The target is the ribonuclease VapC from Actinomycetes.

Target sequence: MIALDASVLIAVLRSADPHHDAALGVFERDDEFVAHTLTLAEVLTGAVRTGQDQELVDLFTRLGIQELGRLENEALRLARLRAETPLKLPDCCVLLAAESQLAALATFDARLAATAAGRGVSVIGG

Starting nanobody, numbered sequentially along the chain rather than by an antibody scheme: QVQLVESGGGLVQAGGSLRLSCAASGSISSIIVMGWYRQAPGKQRELVAAIRSSSRTKYADSVKGRFTLSRDNAKNTVYLQMNSLKPEDTAVYYCNVGLRDDYWGQGTQVTVSS

Backbone model:
Amino acid sequence: MIALDASVLIAVLRSADPHHDAALGVFERDDEFVAHTLTLAEVLTGAVRTGQDQELVDLFTRLGIQELGRLENEALRLARLRAETPLKLPDCCVLLAAESQLAALATFDARLAATAAGRGVSVIGG
Amino acid sequence: QVQLVESGGGLVQAGGSLRLSCAASGSISSIIVMGWYRQAPGKQRELVAAIRSSSRTKYADSVKGRFTLSRDNAKNTVYLQMNSLKPEDTAVYYCNVGLRDDYWGQGTQVTVSS
């Protein structure tokens, strides 16, 4: 299982993104994908503004991306991550998704990658 | 620019089988998922099946166990084997590829008579 950061989703959707080919490589893996609700909302915001939101939701379904809904004690778990790491809350959501699902974490954000690795999470990208 | 060539539709009796194929060509840098949608008269287009380059598949509940989607990555071609066809499967079937809905086939008619 692979937990997805917004940077990976954005990169795969934009052919001019410098990480586009690396993002394609993430989705070519023989694995399942998960993303936190807030991560998906972040990516969907632009599509809503352009009226392309349903197209993008349909694409997430075809890619097999599972939305990770509210976890037990989620507020406290996020607060602990925010207090114990240099990450801001959006990246804490990605890390929580990876840790709670015992998943690898895919990101192109260097701070999130380093923090996840330091906590024993396998990182894809970096 | 991606071009899609669909084939294999037609008229078949209920309980029969058809095999649809879709071959993708052109600028194929984003083909990590391919699939089939269908649209019956007066209904919204719906996902039937999708397959990733890893060969992982997703099926609509209405077709699970009856339809099988497979992929030949060397040919950028997907095959939809449709078994135990029902009148409810009557629709235009559209191939879709890539990360955007901009790459659609022209559609192939599947008609299942009772």

Every structure described here, and every gain, loss or tie in binding, is a computed estimate rather than a measurement.

The Ser29 to Gly variant showed essentially unchanged predicted binding. This CDR1 serine had only brushed the target's Leu24, and glycine made no lasting contact, so little seemed to depend on the side chain. The starting design remained the incumbent.

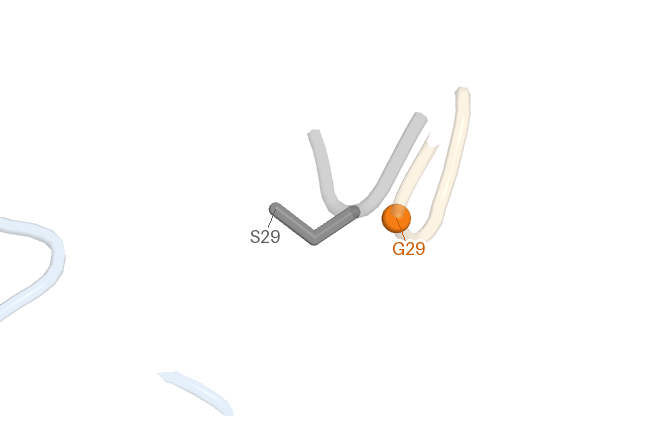
Ser29 to Gly, with no target residue near enough to draw; close-ups show the old side chain in gray, the new in orange and any target residues in blue. Throughout, dashed lines are the polar contacts of just the one model drawn; only those that persist from model to model count as bonds in the text.

The binder was altered by Thr57 to Ala and Lys58 to Asn in CDR2, together with Arg100 to Glu in CDR3. Its predicted grip tightened, and this design became the incumbent. Arg100 had grazed the target's Leu13, whereas Glu100 hydrogen-bonded to the target's Ser15, including its backbone. Lys58 had rested against the target's Thr61, while the shorter Asn58 skimmed the stretch from Thr61 to Gly64. Position 57 made no stable contact either way. Elsewhere, the binder's Ile32 and Leu99 lost packing on the target's Leu63 and Val12, respectively. A carboxylate suits a serine hydroxyl and a backbone amide, but the gain could not be assigned to any one edit.

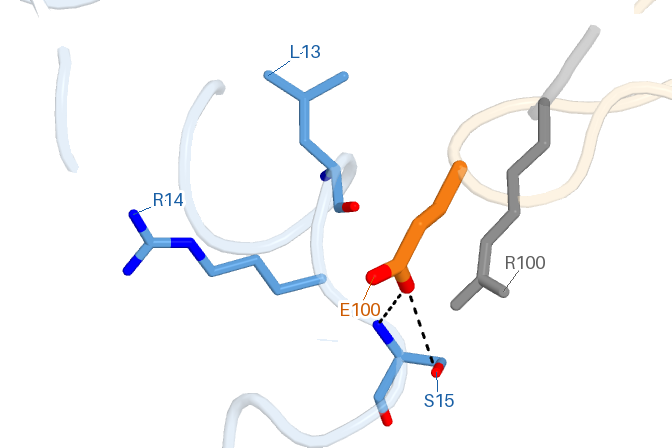
Arg100 to Glu beside the target's Leu13, Arg14 and Ser15, with the old binder overlaid on the new pose.

Ile28 to Thr could be thought of as a neutral edit for predicted binding. Neither the hydrophobic side chain nor its smaller, polar replacement engaged the target from this CDR1 position, and the incumbent stayed.

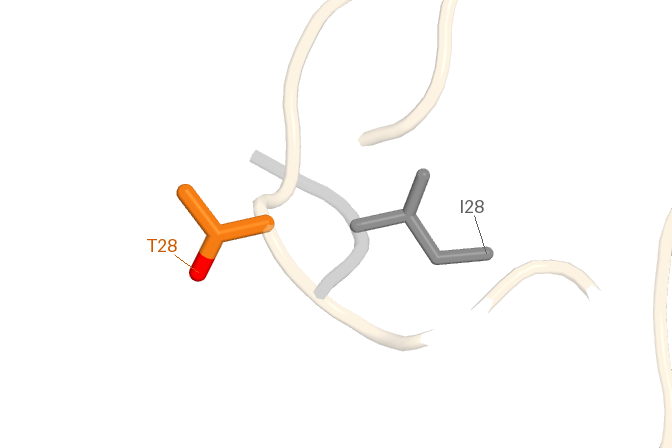
Ile28 to Thr, with no target residue close enough to be shown.

The Asp101 to Arg design showed better predicted binding and became the incumbent. Neither residue at this CDR3 position held a contact with the target, so the contacts did not explain the gain. Reversing the charge may have acted at a distance on this acidic target, or changed how the loop sat.

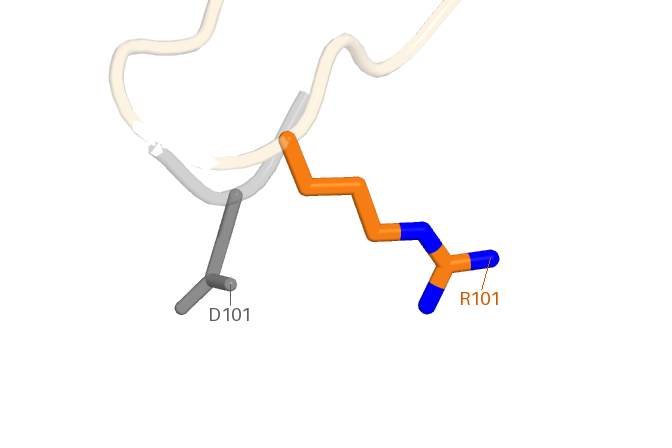
Asp101 to Arg, with no target residue within drawing range.

Changing Ser54 to Arg in CDR2 loosened the modelled grip greatly. Serine had packed against Asp30 in a target loop, but arginine made only glancing contact with that residue and Glu28. The binder's neighbouring Arg56 gave up its salt bridge to Asp30 and its packing on Asp31, pairing with the target's Glu32 instead. New packing by the binder's Arg52 and Leu99 did not compensate. Despite the acidic surroundings, a long cation here apparently disturbed an arrangement that a small residue allowed. The incumbent was kept.

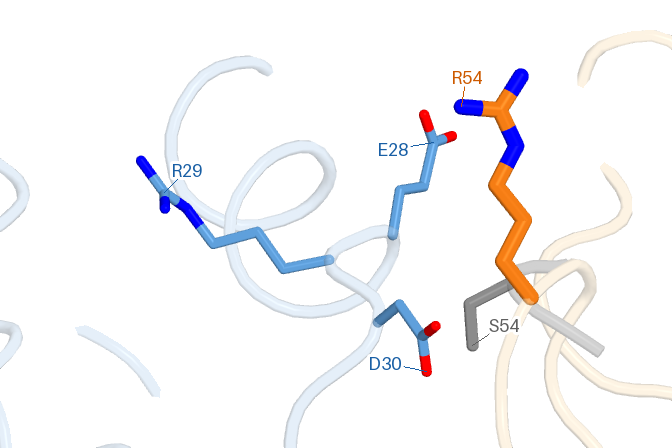
Ser54 to Arg next to the target's Glu28, Arg29 and Asp30.

Glu100 to Tyr amounted to a downgrade in predicted binding and was not kept. In the incumbent, glutamate lay against the target's Leu13 and Arg14 and hydrogen-bonded to Ser15, and tyrosine retained only the Leu13 packing. The binder's Val33 also came away from the target's Leu63, and its Asn58 lost a hydrogen bond that it had by then formed to the backbone of the target's Arg62. The cost may have come from these wider shifts as much as from the local change.

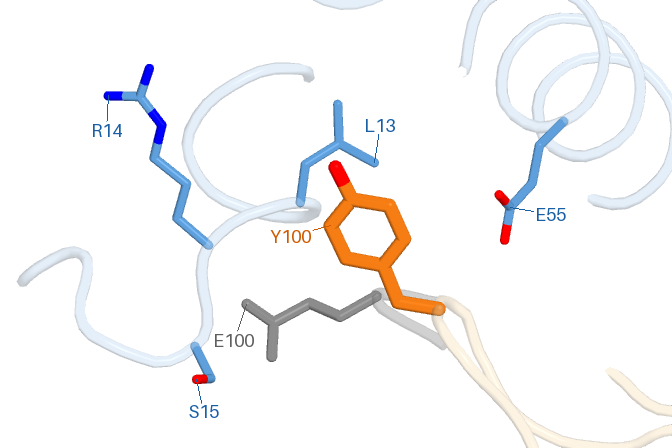
Glu100 to Tyr with the target's Leu13, Arg14, Ser15 and Glu55.

The Gly98 to Leu design showed poorer predicted binding, leaving the incumbent in place. Like glycine, leucine at this CDR3 position made only slight contact with the target's Leu59 and Arg62, so its bulk bought little. The binder's Val33 lost the target's Leu63, its Leu99 lost Leu59, and its Asn58 lost the bond to the Arg62 backbone, although new packing appeared on the target's Asp58 and Thr61. The loop probably needed either the room or the backbone freedom that glycine gave it.

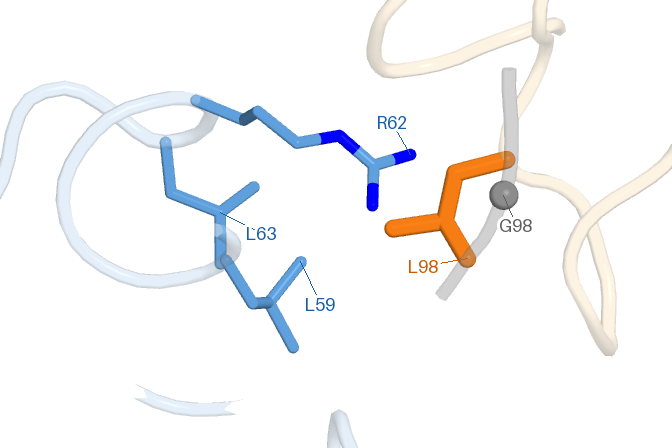
Gly98 to Leu near the target's Leu59, Arg62 and Leu63.

The binder was next altered by Asn58 to Asp, Asn96 to Ser and Glu100 to Asp. Its predicted grip was much weakened, and the incumbent stood. The binder's Asn58 had hydrogen-bonded to the backbone of the target's Arg62, Asn96 in CDR3 had bonded to and packed on that same arginine, and Glu100 had bonded to the target's Ser15. These conservative-looking edits removed an amide donor and shortened the other side chains, any of which could have mattered. The variant could not be placed reliably on the target, so its contacts were unknown.

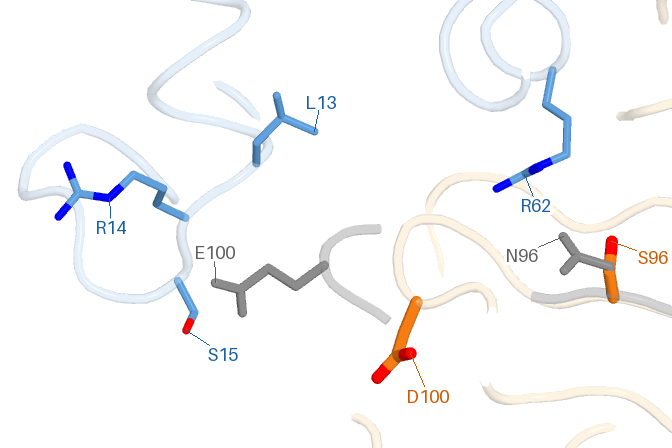
Glu100 to Asp and Asn96 to Ser, overlaid on the earlier design's pose, with the target's Leu13, Arg14, Ser15 and Arg62.

Taken together, Arg52 to Ala, Ser53 to Asn and Asp102 to Leu were a large downgrade in predicted binding and were dropped. Arg52 in CDR2 had hydrogen-bonded to the target backbone at Phe27, Arg29, Asp31 and Leu63 while packing on Phe33 and Leu63, and alanine scarcely reached that site. Leu102 in CDR3 could not replace the aspartate's salt bridge to the target's Arg62, and the framework's Tyr37 lost its hydrogen bond to that arginine too. Asn53 did turn a faint contact with the target's Glu28 into a hydrogen bond. The losses at 52 and 102 were the likelier causes, though this design could not separate them.

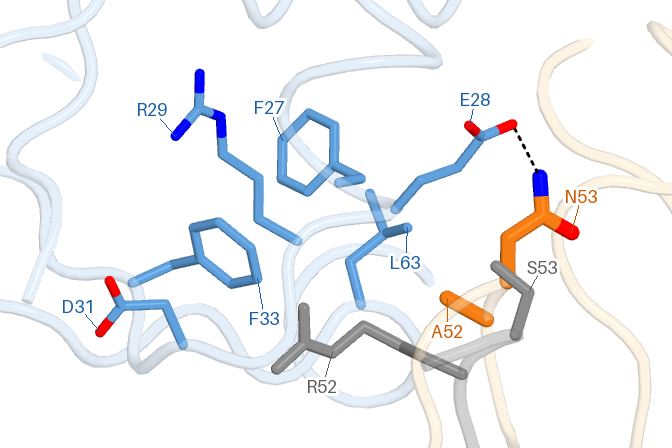
Arg52 to Ala and Ser53 to Asn among the target's Phe27, Glu28, Arg29, Asp31, Phe33 and Leu63.

The Leu99 to Gly design showed better predicted binding and took over as the incumbent. Leucine at this CDR3 position had packed on the target's Leu59, while glycine only grazed Leu59 and Leu13. Around it, however, the interface rearranged. The binder's Ser30 gained a hydrogen bond to the target's His20, its Ile32 moved from Leu24 and Phe27 onto Val12, and its Asp102 settled against Glu55, while the framework's Leu47 left the target's Thr61. Removing the side chain plausibly let CDR1 and CDR3 seat differently, which was worth more than the leucine's own contact.

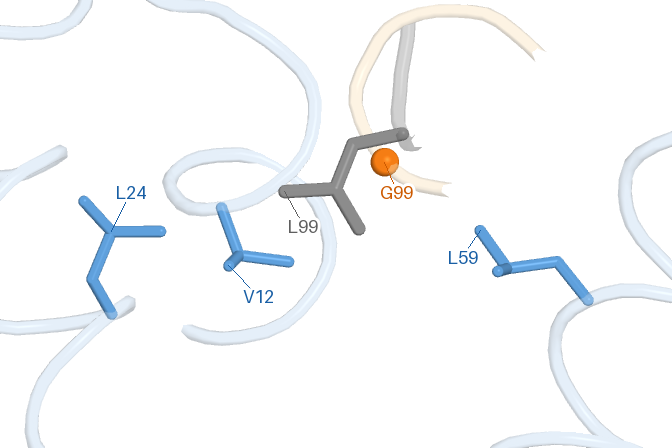
Leu99 to Gly with the target's Val12, Leu24 and Leu59.

Changing Val33 to Tyr in CDR1 loosened the predicted grip sharply, so the incumbent held. Valine had packed on the helical target residues Arg62 and Leu63. Tyrosine kept those contacts, reached Leu59 and hydrogen-bonded to Arg62, but the binder's Asn96 lost its own bond to Arg62 and its Asp102 left the target's Glu55. The ring probably crowded a site that was already well filled, so a richer set of contacts for one residue did not mean a better interface.

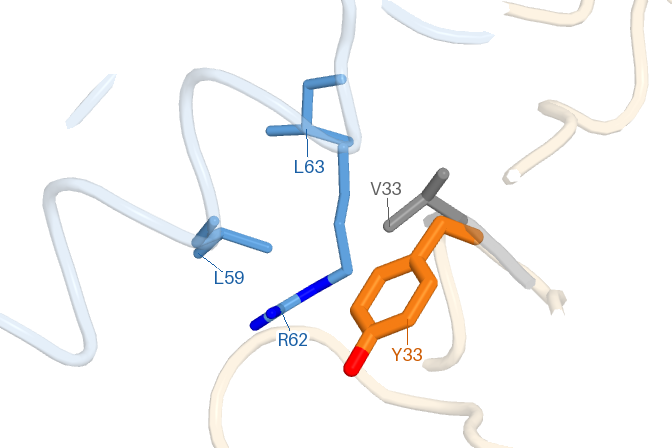
Val33 to Tyr against the target's Leu59, Arg62 and Leu63.

Asn96 to Asp came out as a downgrade in predicted binding and was set aside. Asparagine had both packed on and hydrogen-bonded to the target's Arg62, and aspartate exchanged this for a salt bridge. The binder's Asp102 already paired with that arginine, so another carboxylate may have added too little to repay the cost of shedding its water.

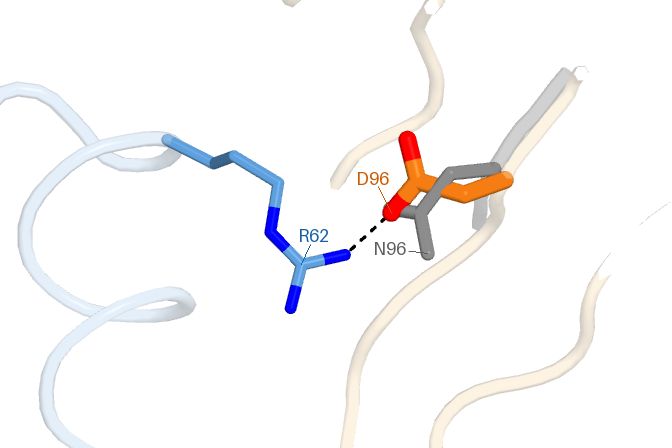
Asn96 to Asp beside the target's Arg62.

The Ser53 to Thr design showed about the same predicted binding, and the incumbent was retained. Both residues made only marginal contact with the target's Glu28, suggesting room for the extra methyl group but no use for it. The binder's Arg52 lost its bond to the backbone of the target's Phe27 without evident cost.

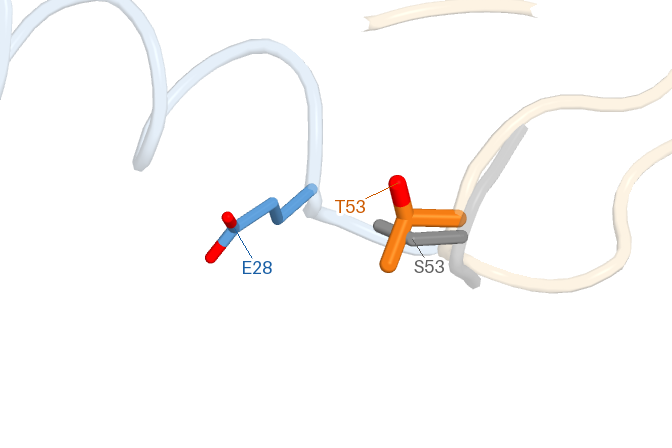
Ser53 to Thr near the target's Glu28.

The binder was altered by Asp102 to Arg. Its predicted grip became far looser, with no dependable placement on the target, and the incumbent stayed. Aspartate had sat close to the like-charged Glu55 of the target while forming a salt bridge to Arg62. Arginine might have suited Glu55, but it would have removed that bridge and set a positive charge beside Arg62. The result suggested that pairing with Arg62 mattered more than avoiding Glu55.

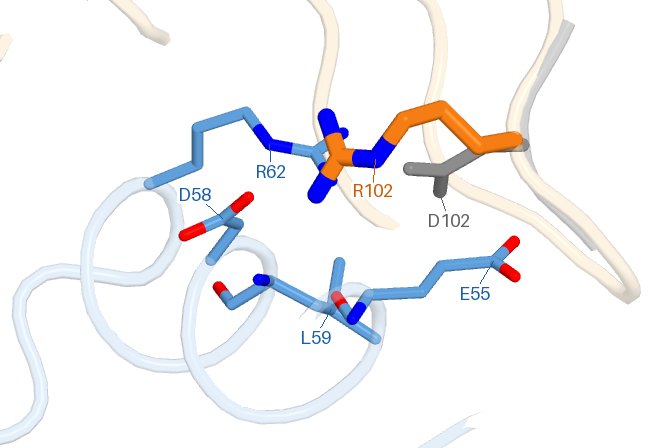
Asp102 to Arg, overlaid on the earlier design's pose, with the target's Glu55, Asp58, Leu59 and Arg62.

Arg52 to Ser proved a severe downgrade in predicted binding and was not carried forward. The model found no convincing pose for it. In the incumbent, the arginine hydrogen-bonded to the target backbone at Phe27, Arg29 and Asp31 and packed against Phe33 and Leu63. A guanidinium on a long stem can donate to several backbone carbonyls while lying against hydrophobic side chains, which serine is too short to do. This edit showed that losing Arg52 was enough on its own for a large predicted loss.

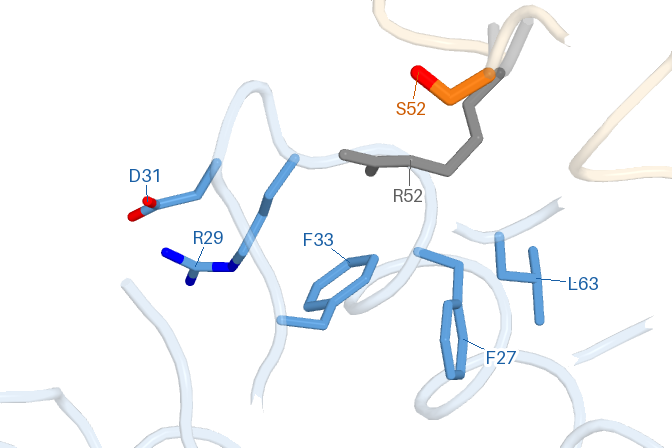
Arg52 to Ser, overlaid on the earlier design's pose, with the target's Phe27, Arg29, Asp31, Phe33 and Leu63.

The Asp102 to Tyr design showed much poorer predicted binding, and the incumbent remained. Tyrosine packed on the target's Glu55 and Leu59 and hydrogen-bonded to the Glu55 backbone, and the binder's Ile32 also reached Leu59. Yet the salt bridge to the target's Arg62 was gone, as with leucine at this position and presumably arginine. Tyrosine brought no opposing charge, which strengthened the inference that the carboxylate itself was needed.

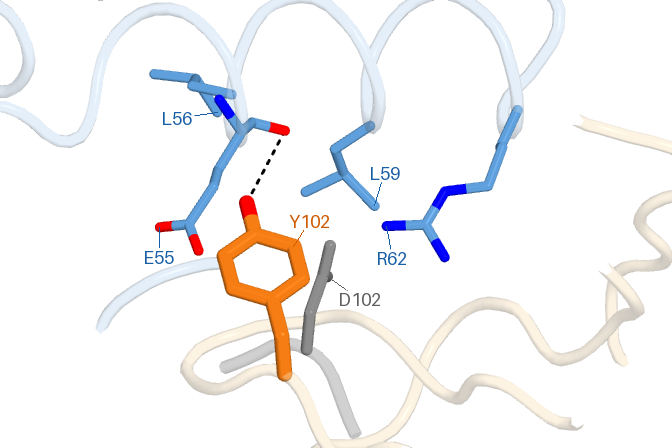
Asp102 to Tyr with the target's Glu55, Leu56, Leu59 and Arg62.

Glu100 to Tyr, now made in a binder carrying Gly99, left the predicted grip about as it was and did not displace the incumbent. Glutamate had packed on the target's Leu13 and hydrogen-bonded to Ser15. Tyrosine packed on both, and the binder's Ile32 regained the target's Phe27. The same edit had been costly alongside Leu99, where glutamate had more contacts to lose, so the preference here appeared to depend on the neighbouring loop.

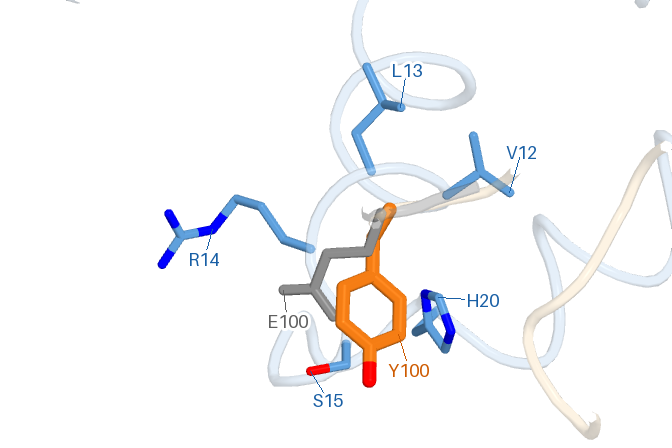
Glu100 to Tyr among the target's Val12, Leu13, Arg14, Ser15 and His20.

The combination of Ser54 to Val, Arg56 to Leu and Arg101 to Ala was a downgrade in predicted binding and was not adopted. Val54 kept only a light touch on the target's Asp30. Leu56 packed on Asp30 but lacked the arginine's salt bridge to it and its hydrogen bond to the Asp31 backbone. Position 101 still made no stable contact. The binder's Ser53 and Ser55 picked up hydrogen bonds to Asp30, without making up the difference. Hydrophobic side chains probably suited this acidic loop poorly, but removing the previously helpful Arg101 may also have contributed.

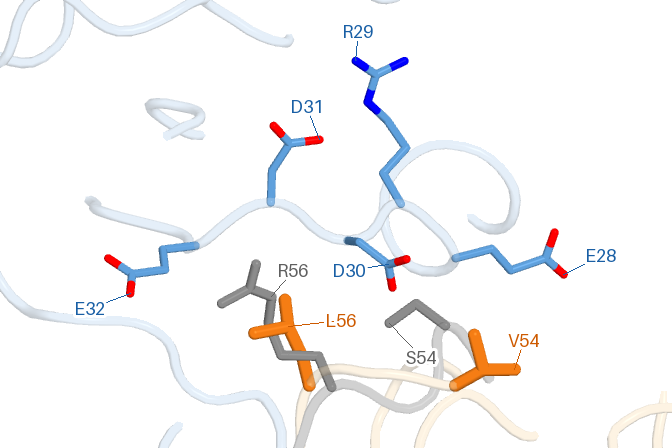
Arg56 to Leu and Ser54 to Val along the target's Glu28, Arg29, Asp30, Asp31 and Glu32.

The best design overall was the incumbent established by Leu99 to Gly, which also carried Thr57 to Ala, Lys58 to Asn, Arg100 to Glu and Asp101 to Arg. It was predicted to bind far better than the starting nanobody, with a confidently modelled interface.

Its sequence: QVQLVESGGGLVQAGGSLRLSCAASGSISSIIVMGWYRQAPGKQRELVAAIRSSSRANYADSVKGRFTLSRDNAKNTVYLQMNSLKPEDTAVYYCNVGGERDYWGQGTQVTVSS

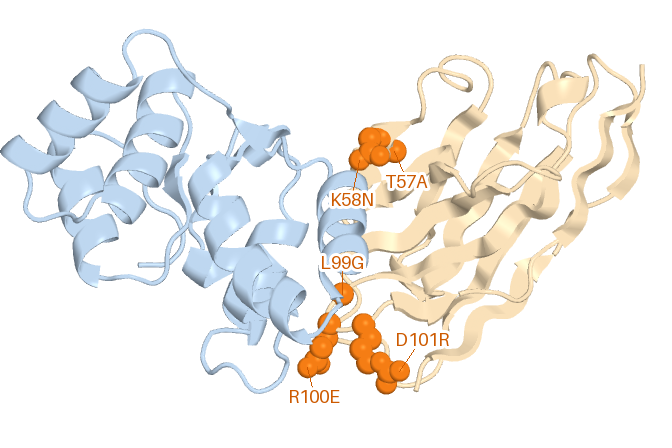
The whole final complex, with the target in pale blue, the binder in pale orange and the side chains that differ from the start as orange spheres.

The predictions favored a binder built around the target's Arg62 and Leu63 and the neighbouring loop from Arg29 to Asp31. Arg62 was packed by the binder's Val33, Tyr37, Leu47 and Ala50, hydrogen-bonded by Tyr37, Asn58 and Asn96, and paired with Asp102. Here the models preferred a compact hydrophobe at 33, a neutral amide at 96 and a carboxylate at 102, even beside the target's Glu55. Along the loop they favored arginine at 52 to reach the backbone and a small serine at 54. Arg56, bridging to the target's Asp30, also looked useful, though it was never tested alone.

In CDR3, the predictions favored glycine over leucine at both 98 and 99, and arginine over aspartate at 101 despite its lack of direct contact. Once Gly99 was present, position 100 accepted glutamate or tyrosine against the target's Leu13 and Ser15. The edits tried at binder positions 28, 29 and 53 alone made little difference. The changes to avoid, on these predictions, were shortening Arg52, removing the negative charge at 102, adding one at 96, and putting bulky side chains at 33, 54 or 98.